The binder is a nanobody (VHH), with residues numbered sequentially along the chain: QVQLVESGGGLVQPGRSLRLSCAASGYLLLFFSIAWYRQAPGKQRELVASIFGKSLTNYADSVKGRFTISRDNGKNTVYLQMNSLKPEDTAVYYCNVPELDYWGQGTQVTVSS
The target is the steroid Delta-isomerase from Sterolibacterium, in a sequence that may be one domain of the protein: MPSSEEMKAAMRSYVERLNAADLEGVLALFTDDATVEDPVGAGVHSGAEAVRAFYAMAIASGARLSIVGPQRGSTSDAAAMALDVLVAPPGAPTMKVGVIETMRFNEAGKIVEMRAYWGPEDMAPAD

Modelled complex:
Amino acid sequence: MPSSEEMKAAMRSYVERLNAADLEGVLALFTDDATVEDPVGAGVHSGAEAVRAFYAMAIASGARLSIVGPQRGSTSDAAAMALDVLVAPPGAPTMKVGVIETMRFNEAGKIVEMRAYWGPEDMAPAD
Amino acid sequence: QVQLVESGGGLVQPGRSLRLSCAASGYLLLFFSIAWYRQAPGKQRELVASIFGKSLTNYADSVKGRFTISRDNGKNTVYLQMNSLKPEDTAVYYCNVPELDYWGQGTQVTVSS
Repeated sequence: MPSSEEMKAAMRSYVERLNAADLEGVLALFTDDATVEDPVGAGVHSGAEAVRAFYAMAIASGARLSIVGPQRGSTSDAAAMALDVLVAPPGAPTMKVGVIETMRFNEAGKIVEMRAYWGPEDMAPAD
Repeated sequence: QVQLVESGGGLVQPGRSLRLSCAASGYLLLFFSIAWYRQAPGKQRELVASIFGKSLTNYADSVKGRFTISRDNGKNTVYLQMNSLKPEDTAVYYCNVPELDYWGQGTQVTVSS
């Protein structure tokens, strides 16, 4: 099983690679059969093709991620972090979305499941 | 500039179907809800259906079971499949991004015998 530090490092790599628009680098963190649910309750992206499509769209939307506060590992295969996500739709104020993400990992340290906790009330204009 | 363009409206007989499209351009709306509203003559605009994320949908009671909202992954387009149309569905249908207050120009749907 990955250590708590290894899981936190993977989550930092996830943020860095998304901010760098490195789609292949993001996907390399995931297993081929991984799932992404973002936000939780809005449907599951399952498998390599769906996960690729989701992150390609996130990158193309210009989303900018910042880790806020501490990351948390566990005594098991899961970790969590809080993020601020900035998006800048034209003709509207920049919006900030407050997100909590959890990730579960396999023994090789690859992400098998990502869940993002947020909803419309967690989105507001950035300062 | 973000633009929302509705299409697919028309005149149909009761019981028939139409499929409306809302094509968004100028921004990928991944993090936002997309909704269909309608406004009949002399009435206030009302929510018909919305989709958030991949598949979190909501429907007005008057259209549940007859209308289906869906979203085209990889294209910035949302659809409203309208089955079993009734005269009371006659309205201008608008697509909208509620969080950003973006609105399309609307497409007319007329259901008449």

The parent sequence met the target through all three CDR loops. In CDR1, Y27 reached target S61, P89 and P90, L30 sat against target F54, M57 and A58, and F31 and F32 covered a greasy stretch including target V87 and W118. In CDR2, F52 lay on target P39, W118 and P120, while K54, S55 and L56 followed the target loop around A42. In CDR3, L100 touched target P89 and M95, and Y102 hydrogen-bonded to the backbone of target P90. Every structure here is a computed model, and every reported effect rests on a model's score for the interface, not on a measurement.

## Variant 1: positions 27, 28 and 100

This variant combined Y to F at position 27, L to V at position 28 and L to Q at position 100. In the parent sequence, Y27 hydrogen-bonded to the backbone of target S61, L28 made only slight contact with target M57 and A60, and L100 rested on target P89 and M95. The result was a large predicted loss, and the parent sequence stayed. The model gave no reliable placement, so new contacts cannot be read. One possible reason is that Q100 put a polar group against a hydrophobic patch, but the swaps were not separated.

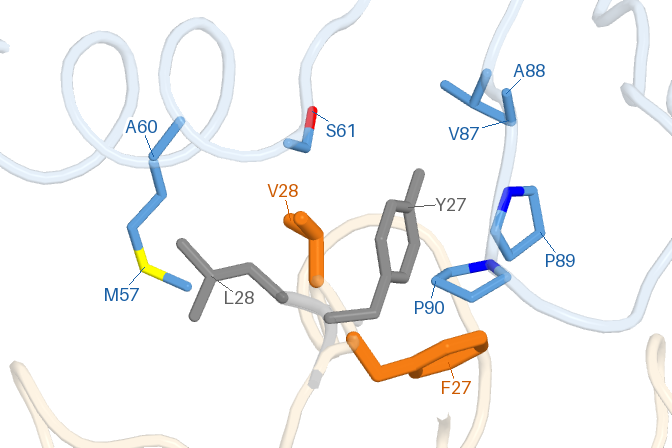
Y to F at position 27 and L to V at position 28, laid onto the parent's pose, with old side chains gray, new ones orange and target residues including M57, S61, P89 and P90 blue. In every panel, a dashed line is a polar contact in that particular model; the discussion ignores those that don't recur across predictions.

## Variant 2: positions 54, 56 and 57

Three CDR2 swaps came next: K to E at position 54, L to I at position 56 and T to I at position 57. K54 shared a backbone-to-backbone hydrogen bond with target A42 and touched target H45, L56 leaned on A42, and T57 had no steady contact. Predicted affinity was essentially unchanged, so none of the swaps was carried forward. E54 kept both of K54's contacts, I56 added target G41, and the binder's N73 gained target M57. The bond at position 54 runs through the backbone, which may be why reversing the side chain's charge mattered little.

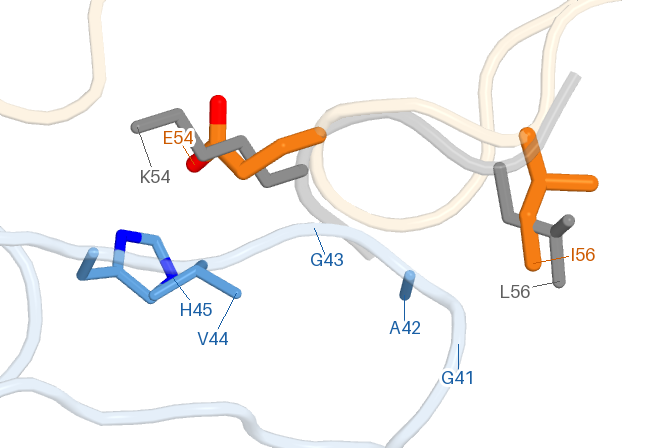
K to E at position 54 and L to I at position 56, near target G41, A42, G43, V44 and H45.

## Variant 3: positions 27, 31 and 99

Here Y to F at position 27 joined F to Y at position 31 and E to W at position 99. F31 had packed against target A63, V87 and W118, while E99 only grazed target M123. By the model, this variant was far less likely to bind, and the parent sequence was kept. No dependable pose emerged. The extra hydroxyl of Y31 may have suited its hydrophobic surroundings poorly, though any of the three swaps could be responsible.

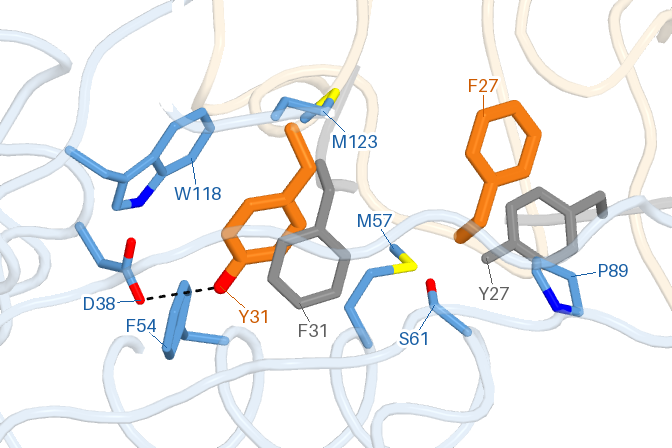
F to Y at position 31 and Y to F at position 27, with target residues including F54, M57, S61, P89 and W118.

## Variant 4: positions 32, 52 and 53

The swaps were F to I at position 32, F to D at position 52 and G to N at position 53. F32 had covered target V87, P89 and M123, F52 had covered P39, W118 and P120, and G53 had lightly met A42. The variant was expected to be a much weaker binder, and the parent sequence stood. The modelled complex was too uncertain to show what replaced those contacts. A likely contributor is D52, which set a charge where an aromatic ring had met target W118 and prolines.

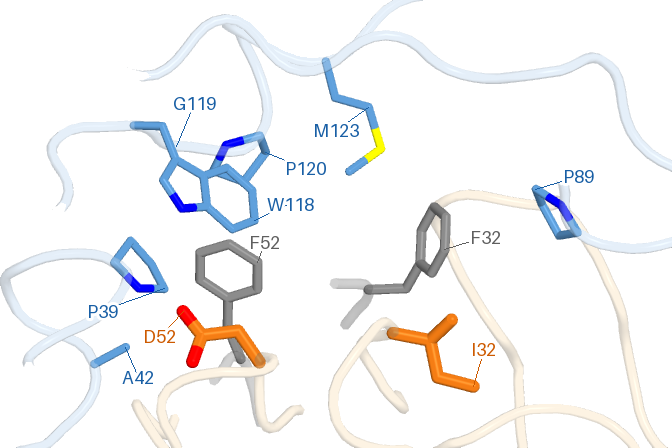
F to D at position 52 and F to I at position 32, laid onto the parent's pose, near target P39, V-free loop residue G119, W118, P120 and M123.

## Variant 5: positions 27, 31 and 102

This time Y to L at position 27, F to S at position 31 and Y to F at position 102 were combined. The Y27 and Y102 side chains each hydrogen-bonded to target backbone, at S61 and P90 respectively, and F31 supplied aromatic packing. The swaps were predicted to diminish binding sharply, so the parent sequence did not change. Again the model settled on no trustworthy arrangement. S31 is small and polar, a plausible poor substitute for F beside target V87 and W118, but the blame cannot be divided.

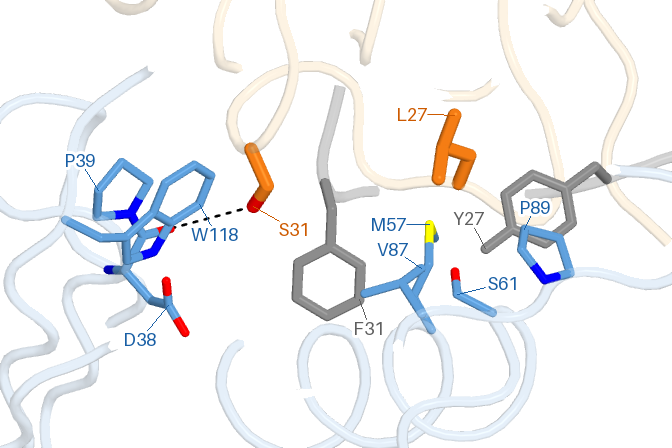
F to S at position 31 and Y to L at position 27, with target residues including S61, V87, P89 and W118.

## Variant 6: positions 27, 30 and 100

Y to P at position 27, L to M at position 30 and L to G at position 100 were tried together. L30 had packed on target F54, M57 and A58, and L100 on P89 and M95. Predicted affinity fell steeply, leaving the parent sequence in place. The binding pose was left unresolved. G100 has no side chain to cover the hydrophobic patch, which may have contributed.

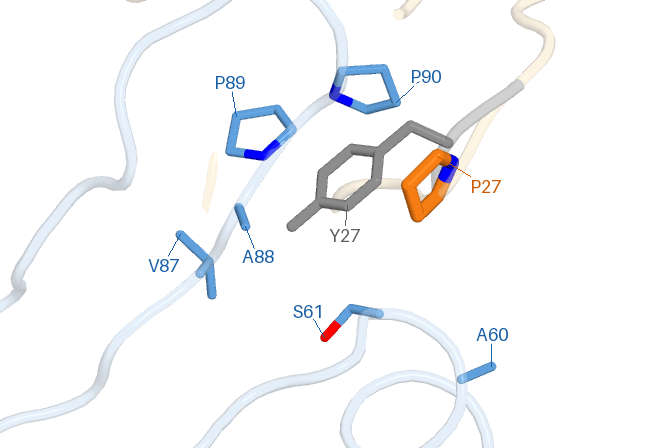
Y to P at position 27, laid onto the parent's pose, near target A60, S61, P89 and P90.

## Variant 7: positions 32, 52 and 100

This variant carried F to A at position 32, F to M at position 52 and L to M at position 100. All three old residues made hydrophobic contacts: F32 with target V87, P89 and M123, F52 with P39, W118 and P120, and L100 with P89 and M95. A large predicted loss followed, and nothing was carried forward. Without a confident model, the new contacts are unknown. Losing two aromatic rings at once is a reasonable suspect.

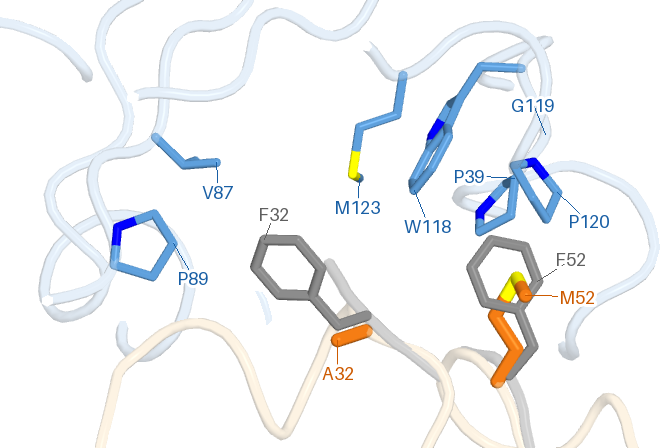
F to M at position 52 and F to A at position 32, laid onto the parent's pose, near target P39, V87, W118, P120 and M123.

## Variant 8: positions 26, 30 and 32

The CDR1 swaps were G to K at position 26, L to M at position 30 and F to V at position 32. G26 had only brushed target P90, whereas L30 and F32 made broader hydrophobic contacts. The model rated this variant far less likely to bind, and the parent sequence remained. Its placement on the target was unclear. V32 is smaller than F and not aromatic, so poorer coverage may have played a part.

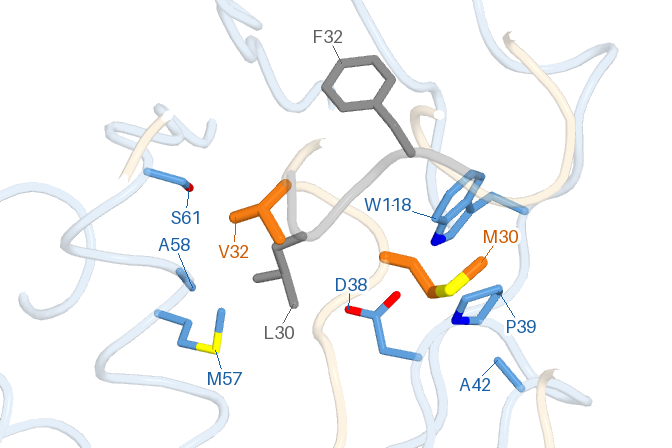
L to M at position 30 and F to V at position 32, with target residues including M57, A58, S61 and W118.

## Variant 9: position 27

A single swap, Y to N at position 27, tested the residue that hydrogen-bonded to the backbone of target S61 and packed on S61, P89 and P90. Predicted affinity barely moved, and Y27 was retained. N27 gave up those contacts and touched target A60 instead. The contact list does not explain why so visible a loss cost so little.

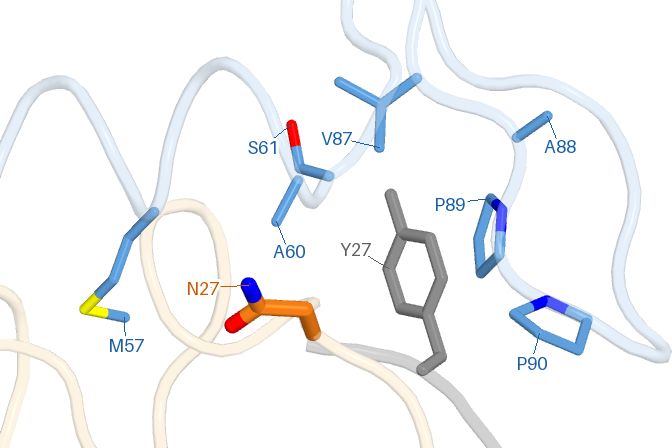
Y to N at position 27, near target A60, S61, P89 and P90.

## Variant 10: position 28

Another single swap put S in place of L at position 28, where L28 had only slight contact with target M57 and A60. This variant was expected to be a stronger binder, and S28 became part of the parent sequence. S28 hydrogen-bonded to the backbone of M57 and packed on M57, A60 and S61. F31 also gained S61, while F32 lost P89. A small polar side chain able to hydrogen-bond probably suited this spot better than L.

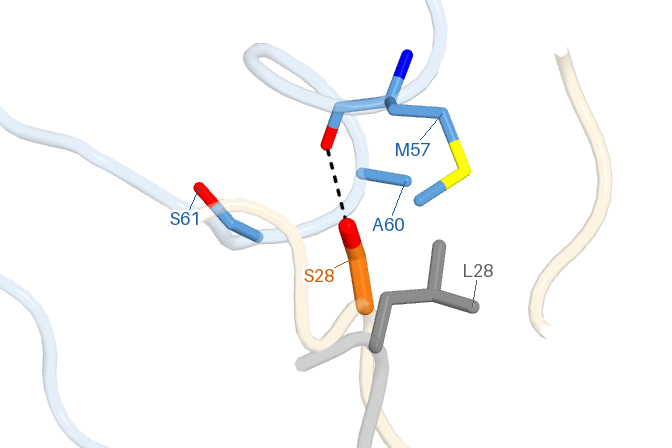
L to S at position 28, near target M57, A60 and S61.

## Variant 11: positions 30, 54 and 56

On the S28 parent, L to Y at position 30 was combined with K to Q at position 54 and L to R at position 56. L30 sat on target F54, M57 and A58. K54 bonded to the backbones of A42 and V44 and packed along G43 to H45, and L56 touched A42. The three swaps were predicted to boost binding, and all were carried forward.

The pose shifted. Y30 hydrogen-bonded to the backbone of target D38 and to H45, while packing on H45, F54 and M57. Q54 kept only A42, and R56 packed on P120 and formed a salt bridge with E121. F31 gained F54 and M57, and F52 gained G119, but S28 lost its hydrogen bond to M57. The new polar and charged pairings may account for the gain, though the swaps' shares are unknown.

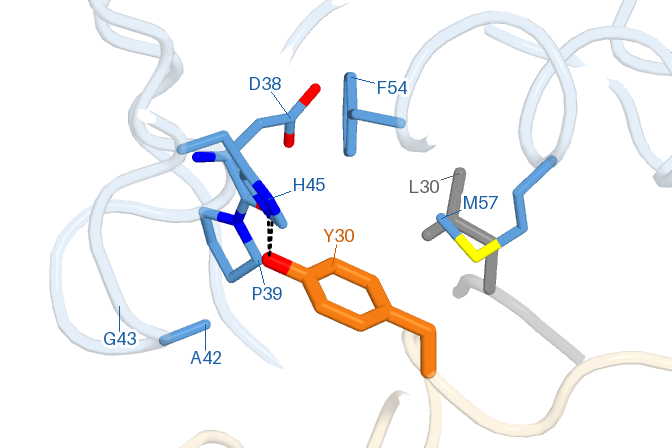
L to Y at position 30, near target D38, H45, F54 and M57.

## Variant 12: position 30

Y to W at position 30 tested the residue that had hydrogen bonds to D38's backbone and to H45. The outcome was a predicted loss, so Y30 stayed. W30 kept the bond to D38 and packed on target A42, H45 and M57, but lost the bond to H45 and the contact with F54. Aromaticity alone was apparently not enough.

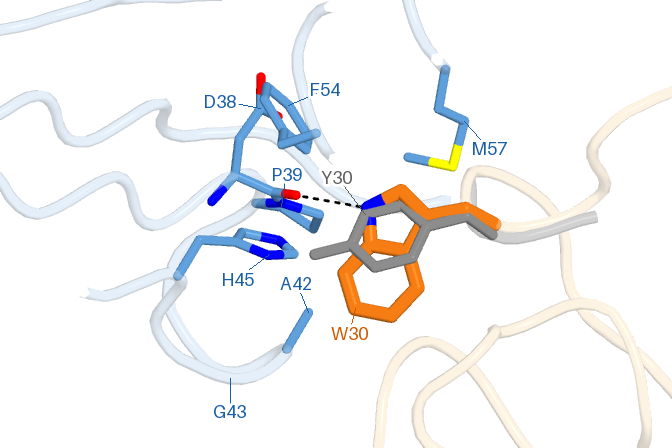
Y to W at position 30, near target D38, A42, H45, F54 and M57.

## Variant 13: position 30

The same position then received D in place of Y. By the model, the variant was less likely to bind, and Y30 was retained. D30 made only a faint contact with target M57, with both hydrogen bonds and the packing on H45 and F54 gone. The shorter, non-aromatic side chain probably could not cover the same surface.

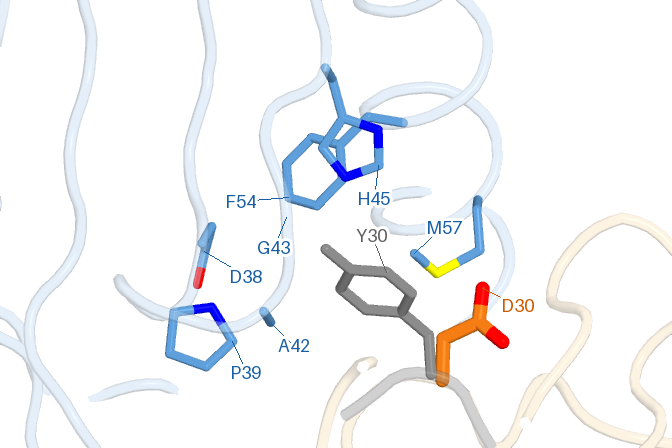
Y to D at position 30, near target D38, H45, F54 and M57.

## Variant 14: position 52

F to I at position 52 replaced a ring that packed on target P39, W118, G119 and P120. Predicted affinity fell, and F52 was kept. I52 held on to P120 alone. Nearby, Y30 gained a hydrogen bond to D38 and contact with W118, but Y27 lost its bond to the S61 backbone. The smaller, non-aromatic I likely covered too little of the surface.

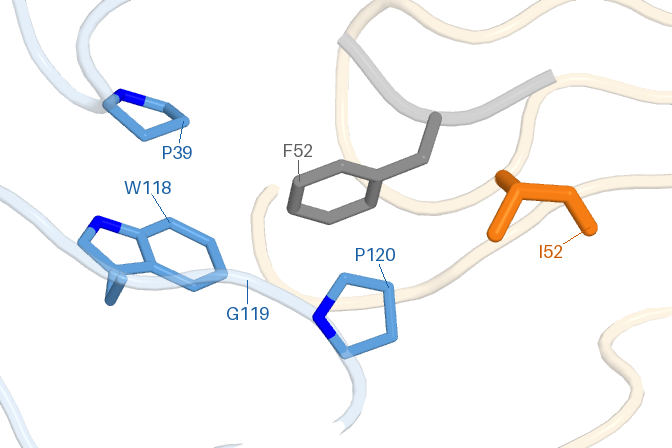
F to I at position 52, near target P39, W118, G119 and P120.

## Variant 15: positions 31, 52 and 102

F to L at position 31, F to V at position 52 and Y to W at position 102 were joined. F31 packed on target D38, F54, M57 and W118, F52 on P39 and W118 to P120, and Y102 bonded to the backbone of P90 and touched A92. The variant was expected to be a much weaker binder, and none of it was adopted. L31 touched only V87 and W118, V52 only P120, and W102 packed on P89, P90 and A92 without the hydrogen bond. Y30 also lost its bonds to D38 and H45. Reduced aromatic coverage is one likely reason, but the swaps cannot be told apart.

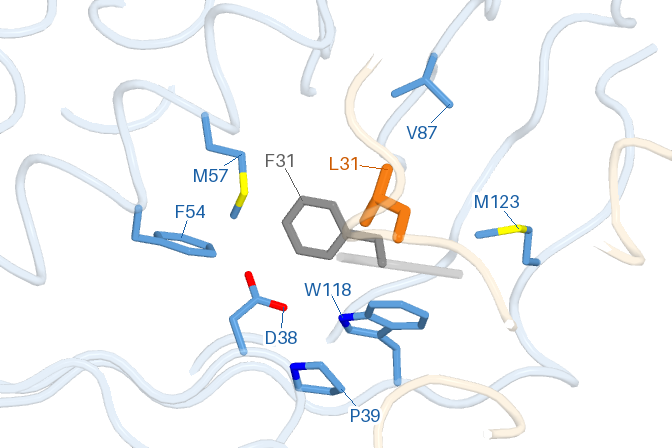
F to L at position 31, with target residues including D38, F54, M57, V87 and W118.

## Variant 16: position 100

L to F at position 100 changed a CDR3 residue that packed on target P89, A92 and M95. The swap was predicted to diminish binding, so L100 stayed. F100 touched the same three residues, and F32 even gained V87. These contacts do not explain the loss; the larger ring may simply fit less well.

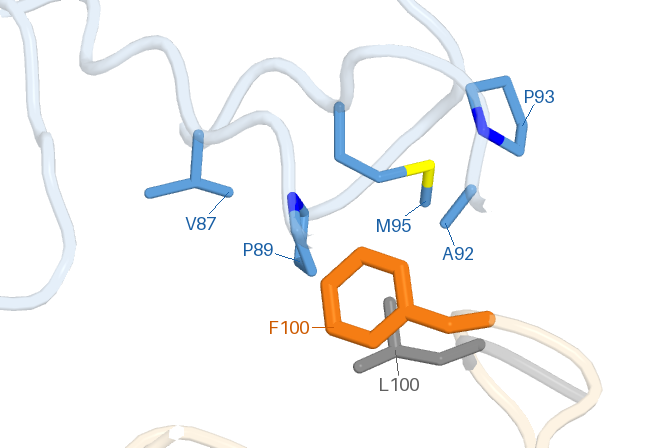
L to F at position 100, near target V87, P89, A92 and M95.

## Variant 17: positions 32, 53 and 55

The swaps were F to N at position 32, G to L at position 53 and S to G at position 55. F32 packed on target M123, while G53 and S55 made slight contact with A42 and G41. There was a large predicted loss, and the parent sequence was unchanged. No reliable pose was available to show new contacts. Polar N32 may have been a poor match for hydrophobic M123, though the other swaps could have contributed.

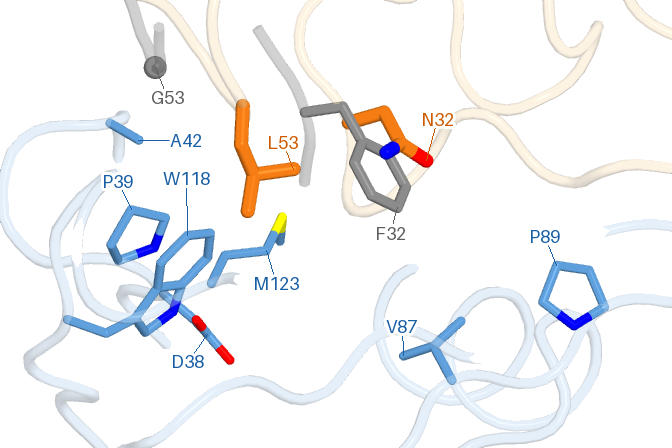
G to L at position 53 and F to N at position 32, with target residues including A42, V87, W118 and M123.

## The final design

The best design was the parent sequence that emerged from variant 11, with S28, Y30, Q54 and R56: QVQLVESGGGLVQPGRSLRLSCAASGYSLYFFSIAWYRQAPGKQRELVASIFGQSRTNYADSVKGRFTISRDNGKNTVYLQMNSLKPEDTAVYYCNVPELDYWGQGTQVTVSS

It was predicted to bind far better than the starting design, although the model was only moderately confident in its interface.

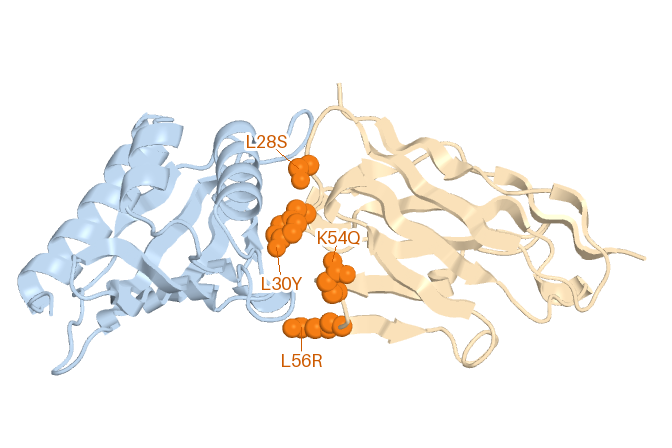
The whole final complex, with the target pale blue, the binder pale orange and the side chains that differ from the start shown as orange spheres.

## What this target wants from a binder

The predictions favor an aromatic core with a few well-placed polar contacts. Position 30 is the clearest case: Y combined packing on target F54 and M57 with hydrogen bonds to D38's backbone and H45, and both W and D were worse alone. Position 52 favors F against target P39, W118 and P120; I was worse alone, and D, M and V appeared only in losing combinations. F at positions 31 and 32 also looks worth keeping, but the evidence there comes entirely from combined swaps.

Position 100 favors L beside target P89 and M95, since even F was worse alone. Position 28 favors small, polar S over L. At position 56, R offers a salt bridge to target E121, but its benefit was never separated from those of Y30 and Q54. Position 54 seems tolerant, as E came with no overall change and Q with a gain, both in combinations. Position 27 tolerated N, so its hydrogen bond appears less essential than it looks. Y102 has a plausible role through the backbone of target P90, yet was never tested alone.

The main things to avoid are trading the aromatic residue at position 52 for a smaller or charged one, and giving up the paired packing and hydrogen bonding of Y30.